The target is an RCK N-terminal domain-containing protein from Bacteroidales.

Target sequence: MKYLVIGLGNLGRAIAESLTRIGNEVIGVDINPHKIEAVKHTISGAISLDTTDKDALNTLPLNEMDAIFVTFGKDFGTSIQTVALLKNLDVNKLIVRGISPIHEAVIRSIGVAEIITPEDDFAGMYASQALLGELFKQWYRVTNTHHLYKIKAPTTFVGQTLQTIDIEENFGVRLVGIERPRTERNLIGLKQTQYSVIDKITGDLRVEEGDLLILFGKMEVLHRLAEI

Starting minibinder sequence: LSEEMLEAMTPKERKEVLLYEKIVKALARFYDGLYRKYVELKERGAPEEEIEETEEDMEEIADGYPVFKRWLQEAIRAAQ

In silico complex, binder last:
């Protein structure tokens, strides 16, 4: 796939290098030539230009890109101007780093659907890991307020029915599903752990040792789960 | 912007004008909201850091607003 990364600060560089490592074609753009020097040997191409200049921006192969990242870290004006020009040019997919709550609000009002907020996302992940410790398996932000969590079933839940636990009422979350481990033999007869998904949730379903609970809810309710 | 002006534009011209008008209106709306928050913070004697953050947001909007006003005016003029 082909990607354009505008802004080669810490986040933009990390995105560009990661996409390249996976095997994609990546063009990096920054007005600062020192940023270009830092990546020119690690990504497919690197170009110094001012993306707030409509004519300069149009020299890029914008319509060939599967996605375009705009990752300015602190220049509100440059970000908004670059995004406006790209929206006017009907690029395929536009992903914008949020600089601040007000910046995000403006970007959304322009019609940008995908905003990345690395500080908030990392804070949410590390806070969840600190609260849940060994229980924490995965985290996804669904909205600014509601997240999706995969946790190991607490030992106090093992052997109980979902009706008895009443996790949704007692903890203010929605149980989306359960991943249950099972042992099966591979082609050479060795035991391997595989996970099956239980997506029909009934009150008489019992939690078993090793179950992973897939939960949807607000981050603040994780404190209740951590107290178990 | 009148319906007659928009109907006289090509689809490409109309899209650009409507986009810039949308941005200008959004910036004005957010500035008004920030100003009301600023007045409230000052009246209740909020921490200086909170007031400064709001002022910085207002300055960011105020710096961007004239640029998009000019882009809108230029897009309208070019469509005539």
């Amino acid at each position: 796939m082909k990607y354009l990364v505008i802004g080669l600060g810490n986040l933009g560089r990390a995105i560009a290098e990661s996409l390249t490592r996976i095997g994609n074609e990546v063009i990096g753009v920054d007005i600062n030539p020192h940023k270009i020097e830092a990546v020119k040997h690690t990504i497919s191409g690197a170009i110094s230009l001012d993306t707030t200049d409509k004519d300069a921006l149009n020299t890029l192969p914008l319509n060939e890109m599967d996605a375009i990242f705009v990752t300015f870290g602190k220049d509100f004006g440059t970000s908004i101007q670059t995004v406006a020009l790209l929206k006017n040019l009907d690029v395929n997919k536009l992903i914008v780093r949020g600089i601040s709550p007000i910046h995000e609000a403006v970007i959304r009002s322009i019609g940008v659907a995908e905003i990345i907020t690395p500080e908030d996302d990392f804070a949410g992940m590390y806070a969840s890991q600190a609260l849940l410790g060994e229980l924490f398996k995965q985290w996804y932000r669904v909205t600014n307020t509601h997240h999706l969590y995969k946790i190991k079933a607490p030992t106090t839940f093992v052997g109980q029915t979902l009706q008895t636990i009443d996790i949704e009422e007692n903890f203010g979350v929605r149980l989306v599903g359960i991943e249950r481990p099972r042992t099966e033999r591979n082609l050479i007869g060795l035991k391997q752990t595989q996970y099956s998904v239980i997506d029909k949730i009934t009150g008489d379903l019992r939690v078993e040792e090793g179950d992973l609970l897939i939960l949807f809810g607000k981050m603040e309710v994780l404190h209740r789960l951590a107290e178990i | 912007l009148s319906e007659e002006m928009l109907e006289a534009m090509t689809p490409k011209e109309r899209k650009e004008v409507l986009l810039y008008e949308k941005i200008v209106k959004a910036l004005a709306r957010f500035y008004d909201g920030l100003y009301r928050k600023y007045v409230e913070l000052k009246e209740r004697g909020a921490p200086e850091e909170e007031i400064e953050e709001t002022e910085e947001d207002m300055e960011e909007i105020a710096d961007g607003y004239p640029v998009f006003k000019r882009w809108l005016q230029e897009a309208i003029r070019a469509a005539q």

All structures and binding effects described here are computed predictions, and none has been measured.

## Variant 1: Glu16Asn and Val67Thr

Under the binder changes Glu16Asn and Val67Thr, predicted affinity drops sharply. In the starting design, Glu16 on binder helix 2 forms a salt bridge with target Lys54 and rests against target Asn88, while Val67 on helix 3 meets target Gln81. Asparagine removes the charge and threonine adds polarity, but the variant cannot be placed reliably on the target, so its contacts are unknown. The starting design remains the current lead.

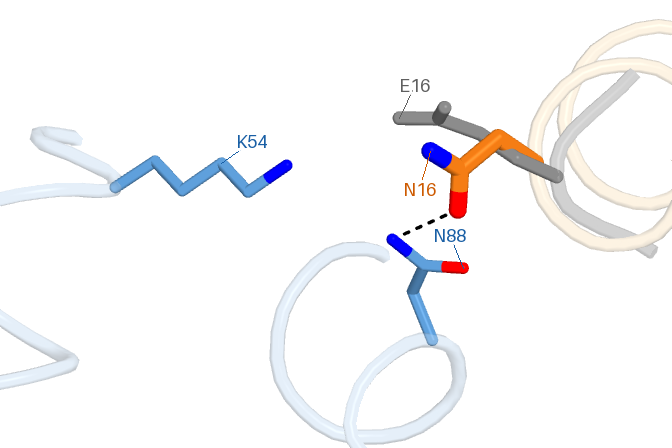
Glu16Asn beside target Lys54 and Asn88, with the old side chain in gray, the new one in orange and target residues in blue. Each close-up shows one of several predicted models, with close polar atoms joined by dashes; the text follows the consensus of the predictions, so the two can differ.

## Variant 2: Leu27Phe and Ile61Ala

For Leu27Phe with Ile61Ala, the computed consequence for complex formation is a large loss. Binder Leu27 on helix 2 lies against target Val106, and Ile61 on helix 3 against target Phe76 and Ile102. No dependable pose emerges. The added ring may crowd this hydrophobic patch, or alanine may leave a gap. Neither change is kept.

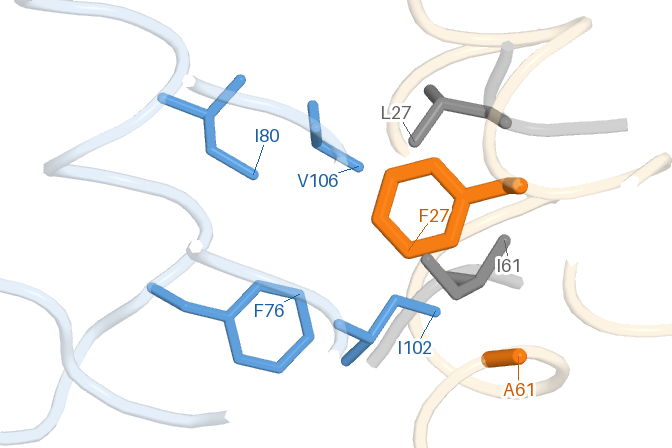
Leu27Phe and Ile61Ala among target Phe76, Ile80, Ile102 and Val106.

## Variant 3: Lys15Phe and Tyr20Arg

The prediction marks Lys15Phe with Tyr20Arg as strongly affinity-reducing. On binder helix 2, Lys15 pairs with Asp90 in a target loop, while Tyr20 only grazes target Leu85 and Asn88. Phenylalanine cannot make that salt bridge, which may contribute, though the variant's placement is uncertain. The current lead stands.

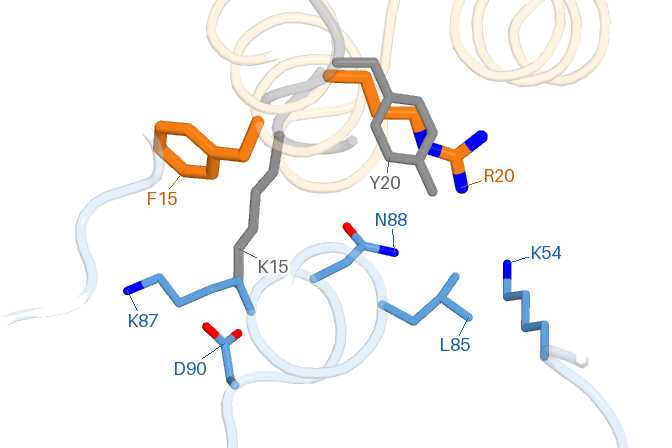
Lys15Phe and Tyr20Arg, overlaid on the earlier design's pose, near target Leu85, Asn88 and Asp90.

## Variant 4: Glu16Gly and Trp71Tyr

Glu16Gly with Trp71Tyr is a large loss for modelled binding. Glycine gives up the charge that pairs with target Lys54 and tends to destabilize helices. Tyrosine offers a smaller ring than Trp71, which reaches from binder helix 3 across target Gln81 and Leu85. Either could matter, and there is no trustworthy pose to inspect. Both are dropped.

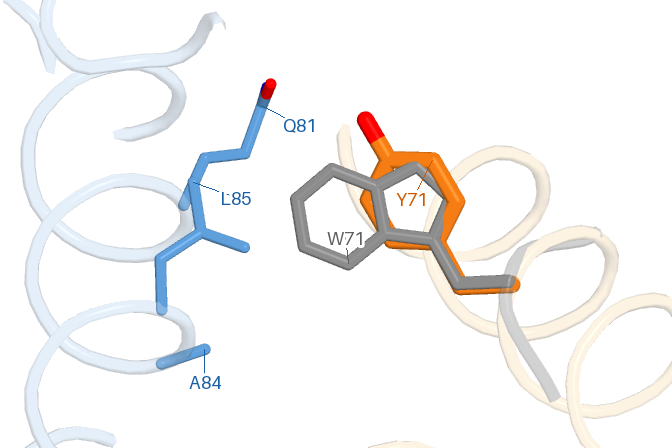
Trp71Tyr, overlaid on the earlier design's pose, with target Gln81, Ala84 and Leu85.

## Variant 5: Leu19Ile and Phe68Tyr

Relative to the current lead, Leu19Ile with Phe68Tyr greatly weakens the predicted association. Binder Leu19 on helix 2 contacts target Lys87 and Asn88, and Phe68 on helix 3 covers target Ile80, Gln81 and Ala84. Isoleucine branches closer to the backbone, and tyrosine brings a hydroxyl that may be costly to bury. With the binding mode unresolved, both explanations are tentative. Neither change is kept.

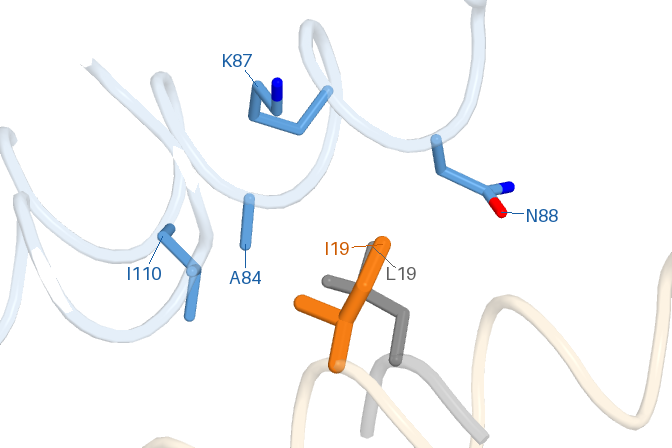
Leu19Ile with target Ala84, Lys87, Asn88 and Ile110.

## Variant 6: Glu16Ala and Phe30His

Under Glu16Ala and Phe30His, predicted affinity goes down. Binder Ala16 loses the salt bridge to target Lys54 and only brushes Asn88. His30 on binder helix 2 keeps the phenylalanine's contacts with target Ile102, Ala105 and Val106 and adds a hydrogen bond to Ser109.

Elsewhere, binder Lys15 settles against target Asn88 and hydrogen-bonds to its backbone, and binder Ile23 reaches target Ala84, but binder Lys22 loses its hydrogen bond to the target's Ser109 backbone. The new contacts apparently do not cover the losses, and the current lead stands.

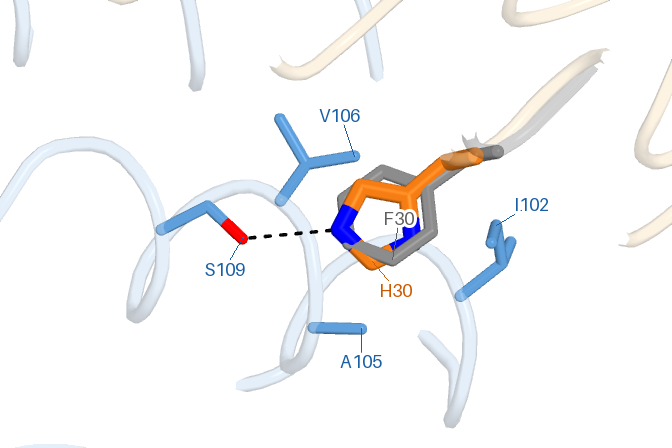
Phe30His with target Ile102, Ala105, Val106 and Ser109.

## Variant 7: Ile23Phe and Phe68Leu

For Ile23Phe with Phe68Leu, the expected effect on complex formation is a large loss. Binder Ile23 on helix 2 sits against target Ile110, where a ring may be too bulky. Leucine at binder position 68 may cover target Ile80, Gln81 and Ala84 less fully. The modelled complex is too uncertain to check either idea, and both changes are discarded.

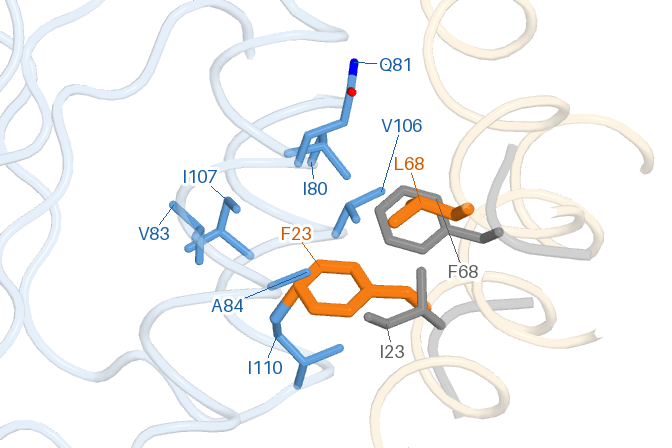
Ile23Phe and Phe68Leu near target Ile80, Gln81, Ala84 and Ile110.

## Variant 8: Ala26Asn and Phe68Ile

Ala26Asn with Phe68Ile is predicted to be strongly affinity-reducing. Ala26 on binder helix 2 hardly reaches target Ser109, whereas asparagine lies against it and forms a hydrogen bond. Binder Ile68 keeps target Ile80 and Gln81 but loses Ala84. The missing ring may outweigh the new bond, although Asn26 could carry its own cost. Neither is kept.

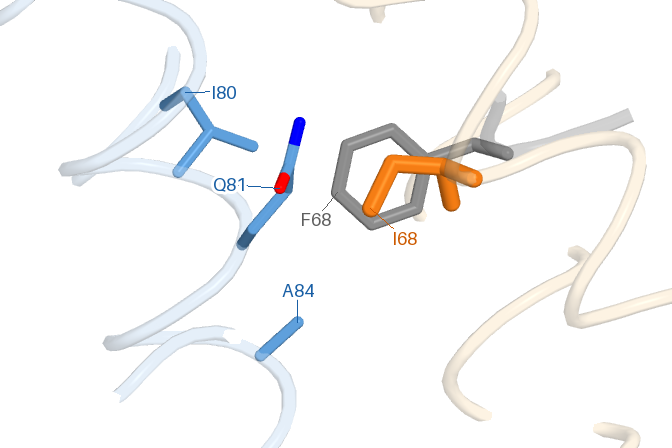
Phe68Ile with target Ile80, Gln81 and Ala84.

## Variant 9: Lys15Ala

Lys15Ala is a loss for predicted binding. The salt bridge to target Asp90 disappears, leaving only a faint contact with target Asn88. Because this change comes alone, it suggests that a long, positively charged side chain is useful here. The current lead keeps Lys15.

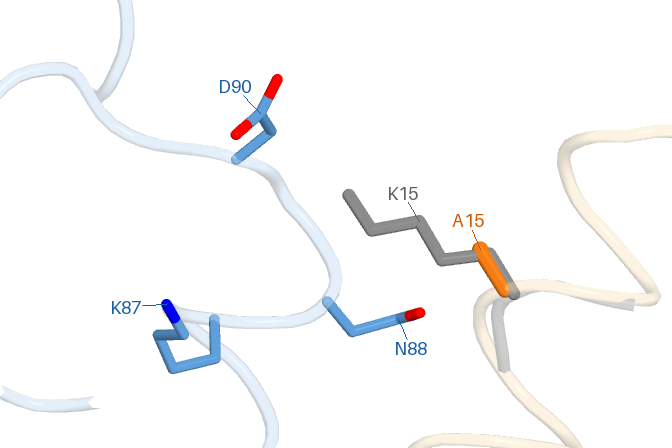
Lys15Ala with target Lys87, Asn88 and Asp90.

## Variant 10: Tyr20Glu and Val67Asn

Relative to the current lead, Tyr20Glu with Val67Asn greatly weakens the computed association. Glutamate puts a charge where binder Tyr20 skims target Leu85 and Asn88, and asparagine replaces the nonpolar surface that binder Val67 offers target Gln81. The added polarity may be unfavorable, but no reliable pose shows how. Both are dropped.

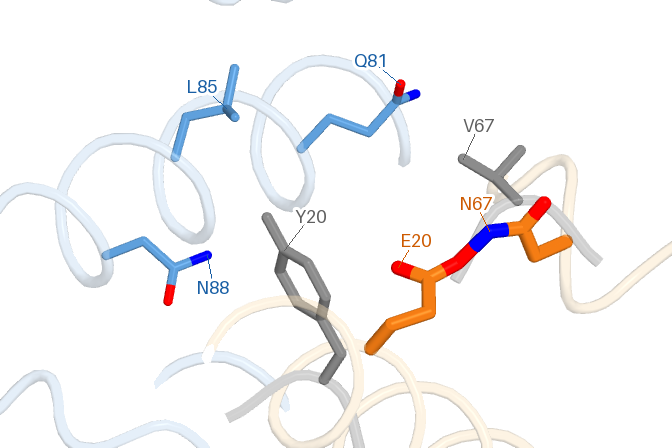
Tyr20Glu and Val67Asn with target Gln81, Leu85 and Asn88.

## Variant 11: Glu16Asp

Under Glu16Asp, predicted affinity falls steeply, and the binder has no well-defined placement. Aspartate keeps the charge but is one methylene shorter and less suited to a helix, so it may struggle to reach target Lys54 and Asn88. A lost salt bridge is probably not the whole explanation, since the variant with Glu16Ala and Phe30His also lacks it and suffers less. Glu16 stays.

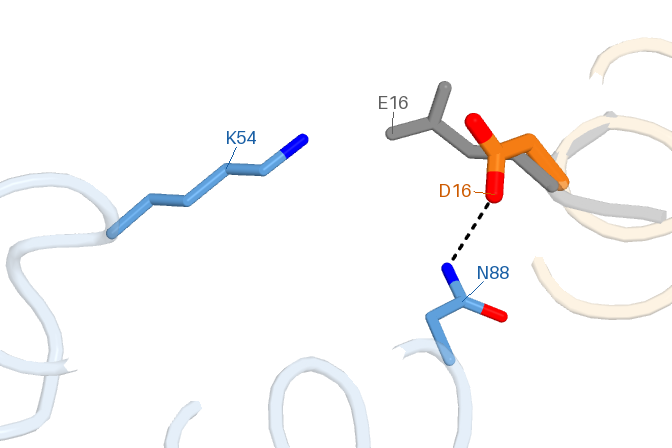
Glu16Asp with target Lys54 and Asn88.

## Variant 12: Glu60Asn

For Glu60Asn, the computed consequence for complex formation is a large gain. This position on binder helix 3 lies against target Phe76 both before and after, and the distant binder Lys15 gains a hydrogen bond to the backbone of target Asn88. A neutral amide may be easier to bury beside an aromatic ring than a carboxylate, though the contacts alone do not explain so large an effect. This variant becomes the current lead.

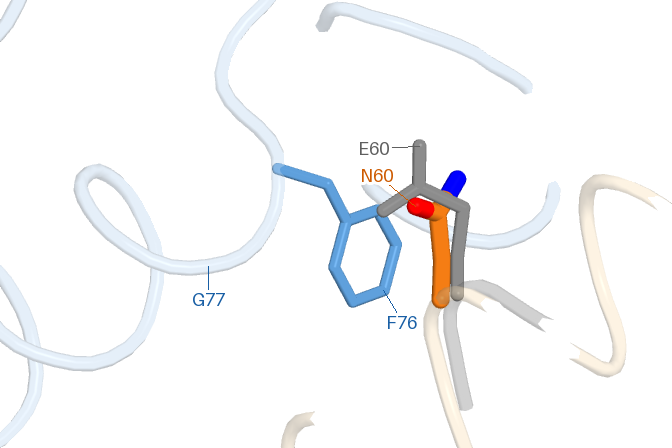
Glu60Asn with target Phe76 and Gly77.

## Variant 13: Phe68Met

The prediction marks Phe68Met as affinity-reducing. Methionine holds on to target Ile80 and Gln81 but loses Ala84. New contacts from binder Ile23 to target Ala84 and from binder Leu27 to target Phe76 do not appear to compensate. A broad, rigid ring probably fits this helical surface better than a flexible chain, and Phe68 is retained.

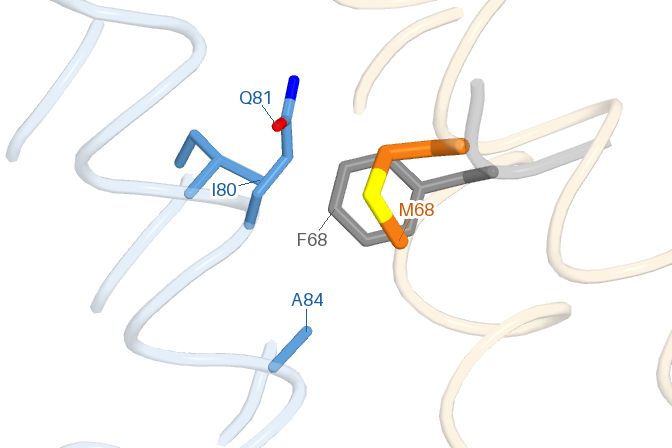
Phe68Met with target Ile80, Gln81 and Ala84.

## Variant 14: Val67His and Phe68Tyr

Val67His with Phe68Tyr is a large loss for modelled binding. Both original binder residues touch target Gln81, and Phe68 also meets target Ile80 and Ala84. Larger, more polar neighbors may not fit there, although the variant gives no convincing pose to confirm this. The current lead is unchanged.

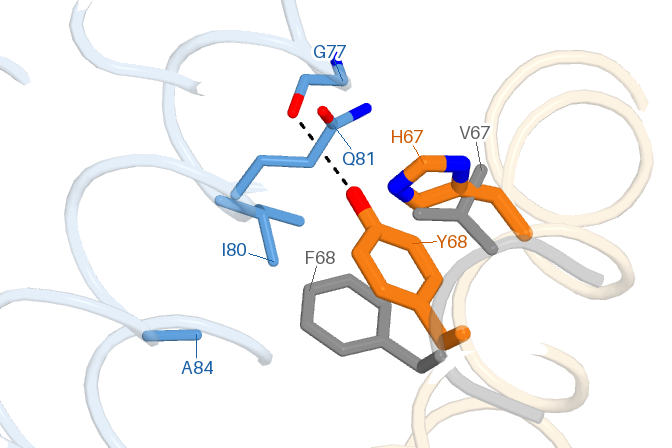
Val67His and Phe68Tyr with target Gly77, Ile80, Gln81 and Ala84.

## Variant 15: Glu21Asp and Gly64Ser

Relative to the current lead, Glu21Asp with Gly64Ser strengthens the predicted association. Position 21 on binder helix 2 makes no lasting target contact with either side chain. Gly64 on helix 3 has none either, but serine lightly touches target Phe76 and Gly77. It may fill a small space or steady the helix, yet neither change can be credited alone. Both join Glu60Asn in the current lead.

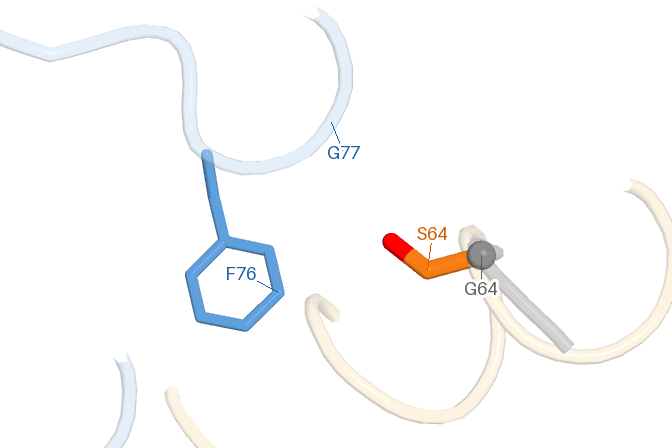
Gly64Ser with target Phe76 and Gly77.

## Variant 16: Lys22Phe and Trp71Leu

Under Lys22Phe and Trp71Leu, expected affinity drops sharply. In the current lead, Lys22 on helix 2 only grazes target Ser109 and Ile110. Phenylalanine sits more firmly against Ser109, which binder Phe30 now also contacts. Binder Leu71, however, loses the tryptophan's hold on target Gln81 and Leu85 and finds no steady substitute. That seems the likelier cause, though it is not isolated. Neither change is kept.

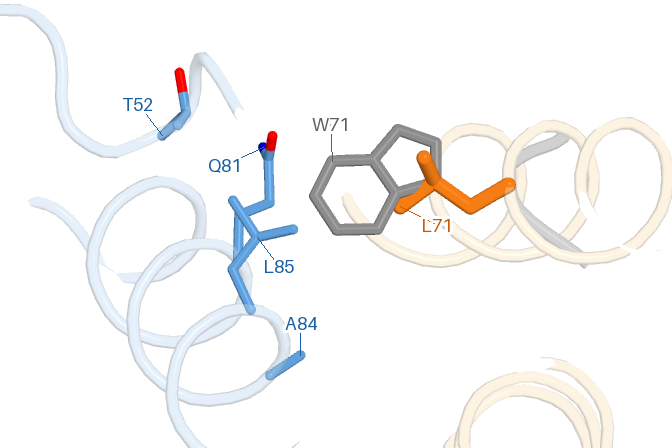
Trp71Leu with target Thr52, Gln81, Ala84 and Leu85.

## Variant 17: Tyr20Leu and Ile23Thr

Tyr20Leu with Ile23Thr makes essentially no difference to predicted complex formation. Binder Leu20 gives up marginal contacts with target Leu85 and Asn88. Binder Thr23 still meets target Ile110, and binder Leu19 now reaches it too. Threonine branches like isoleucine, which may preserve the fit. The current lead stays as it is.

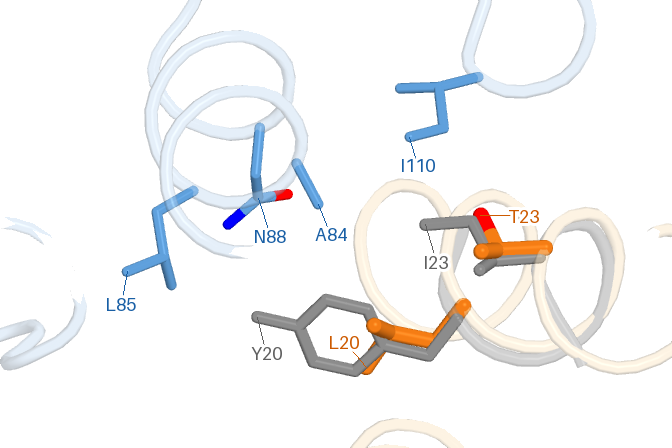
Tyr20Leu and Ile23Thr with target Ala84, Leu85, Asn88 and Ile110.

## Variant 18: Leu19Ile and Leu27Val

Leu19Ile with Leu27Val is computed to be strongly affinity-reducing. Binder Leu19 lies along target Lys87 and Asn88, and binder Leu27 against target Val106. Both replacements remain hydrophobic but branch next to the backbone, which may spoil their reach or the helix itself. No reliable pose is available to tell, and both are discarded.

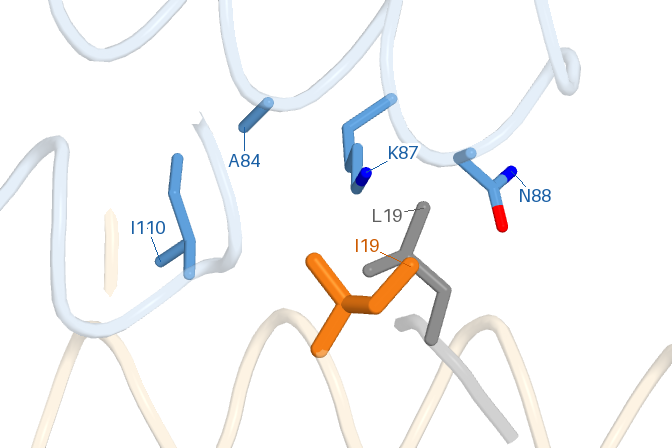
Leu19Ile near target Ala84, Lys87, Asn88 and Ile110.

## The resulting design

The best design overall is variant 15, which carries Glu21Asp, Glu60Asn and Gly64Ser. It is predicted to bind far better than the starting design, and its interface is modelled with confidence.

Final sequence: LSEEMLEAMTPKERKEVLLYDKIVKALARFYDGLYRKYVELKERGAPEEEIEETEEDMENIADSYPVFKRWLQEAIRAAQ

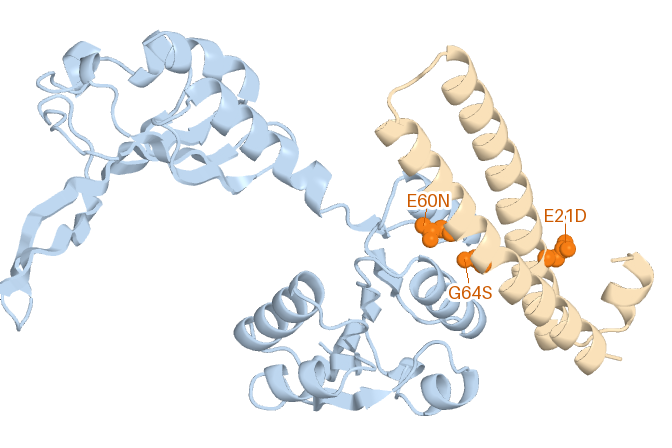
The whole final complex, with the target in pale blue, the binder in pale orange and the side chains of binder Asp21, Asn60 and Ser64 as orange spheres.

## What the target wants from a binder

The predictions favor two binder helices presenting a broad hydrophobic face. On helix 2, Leu19 meets target Lys87 and Asn88, while binder Ile23, Leu27, Phe30 and Leu34 cover target Ile102, Ala105, Val106 and Ile110. On helix 3, Asp57 and Ile61 adjoin target Ile102, and binder Val67, Phe68 and Trp71 cover target Ile80, Gln81, Ala84 and Leu85. Phenylalanine is preferred at binder position 68, and paired changes suggest that position 71 needs a large ring.

Among the polar positions, the predictions favor long charged side chains, with binder Lys15 facing target Asp90 and binder Glu16 facing target Lys54. Beside target Phe76 they prefer neutral asparagine to glutamate at binder position 60, and possibly serine to glycine at 64. Binder positions 20 and 23 show some tolerance, accepting leucine and threonine together.

The predictions argue most directly against shortening binder Glu16, trimming Lys15 to alanine or replacing the Phe68 ring. Less certainly, because these changes come in pairs, they also disfavor branching near the backbone at binder positions 19 and 27, polar residues at 67, and smaller side chains at 61 and 71.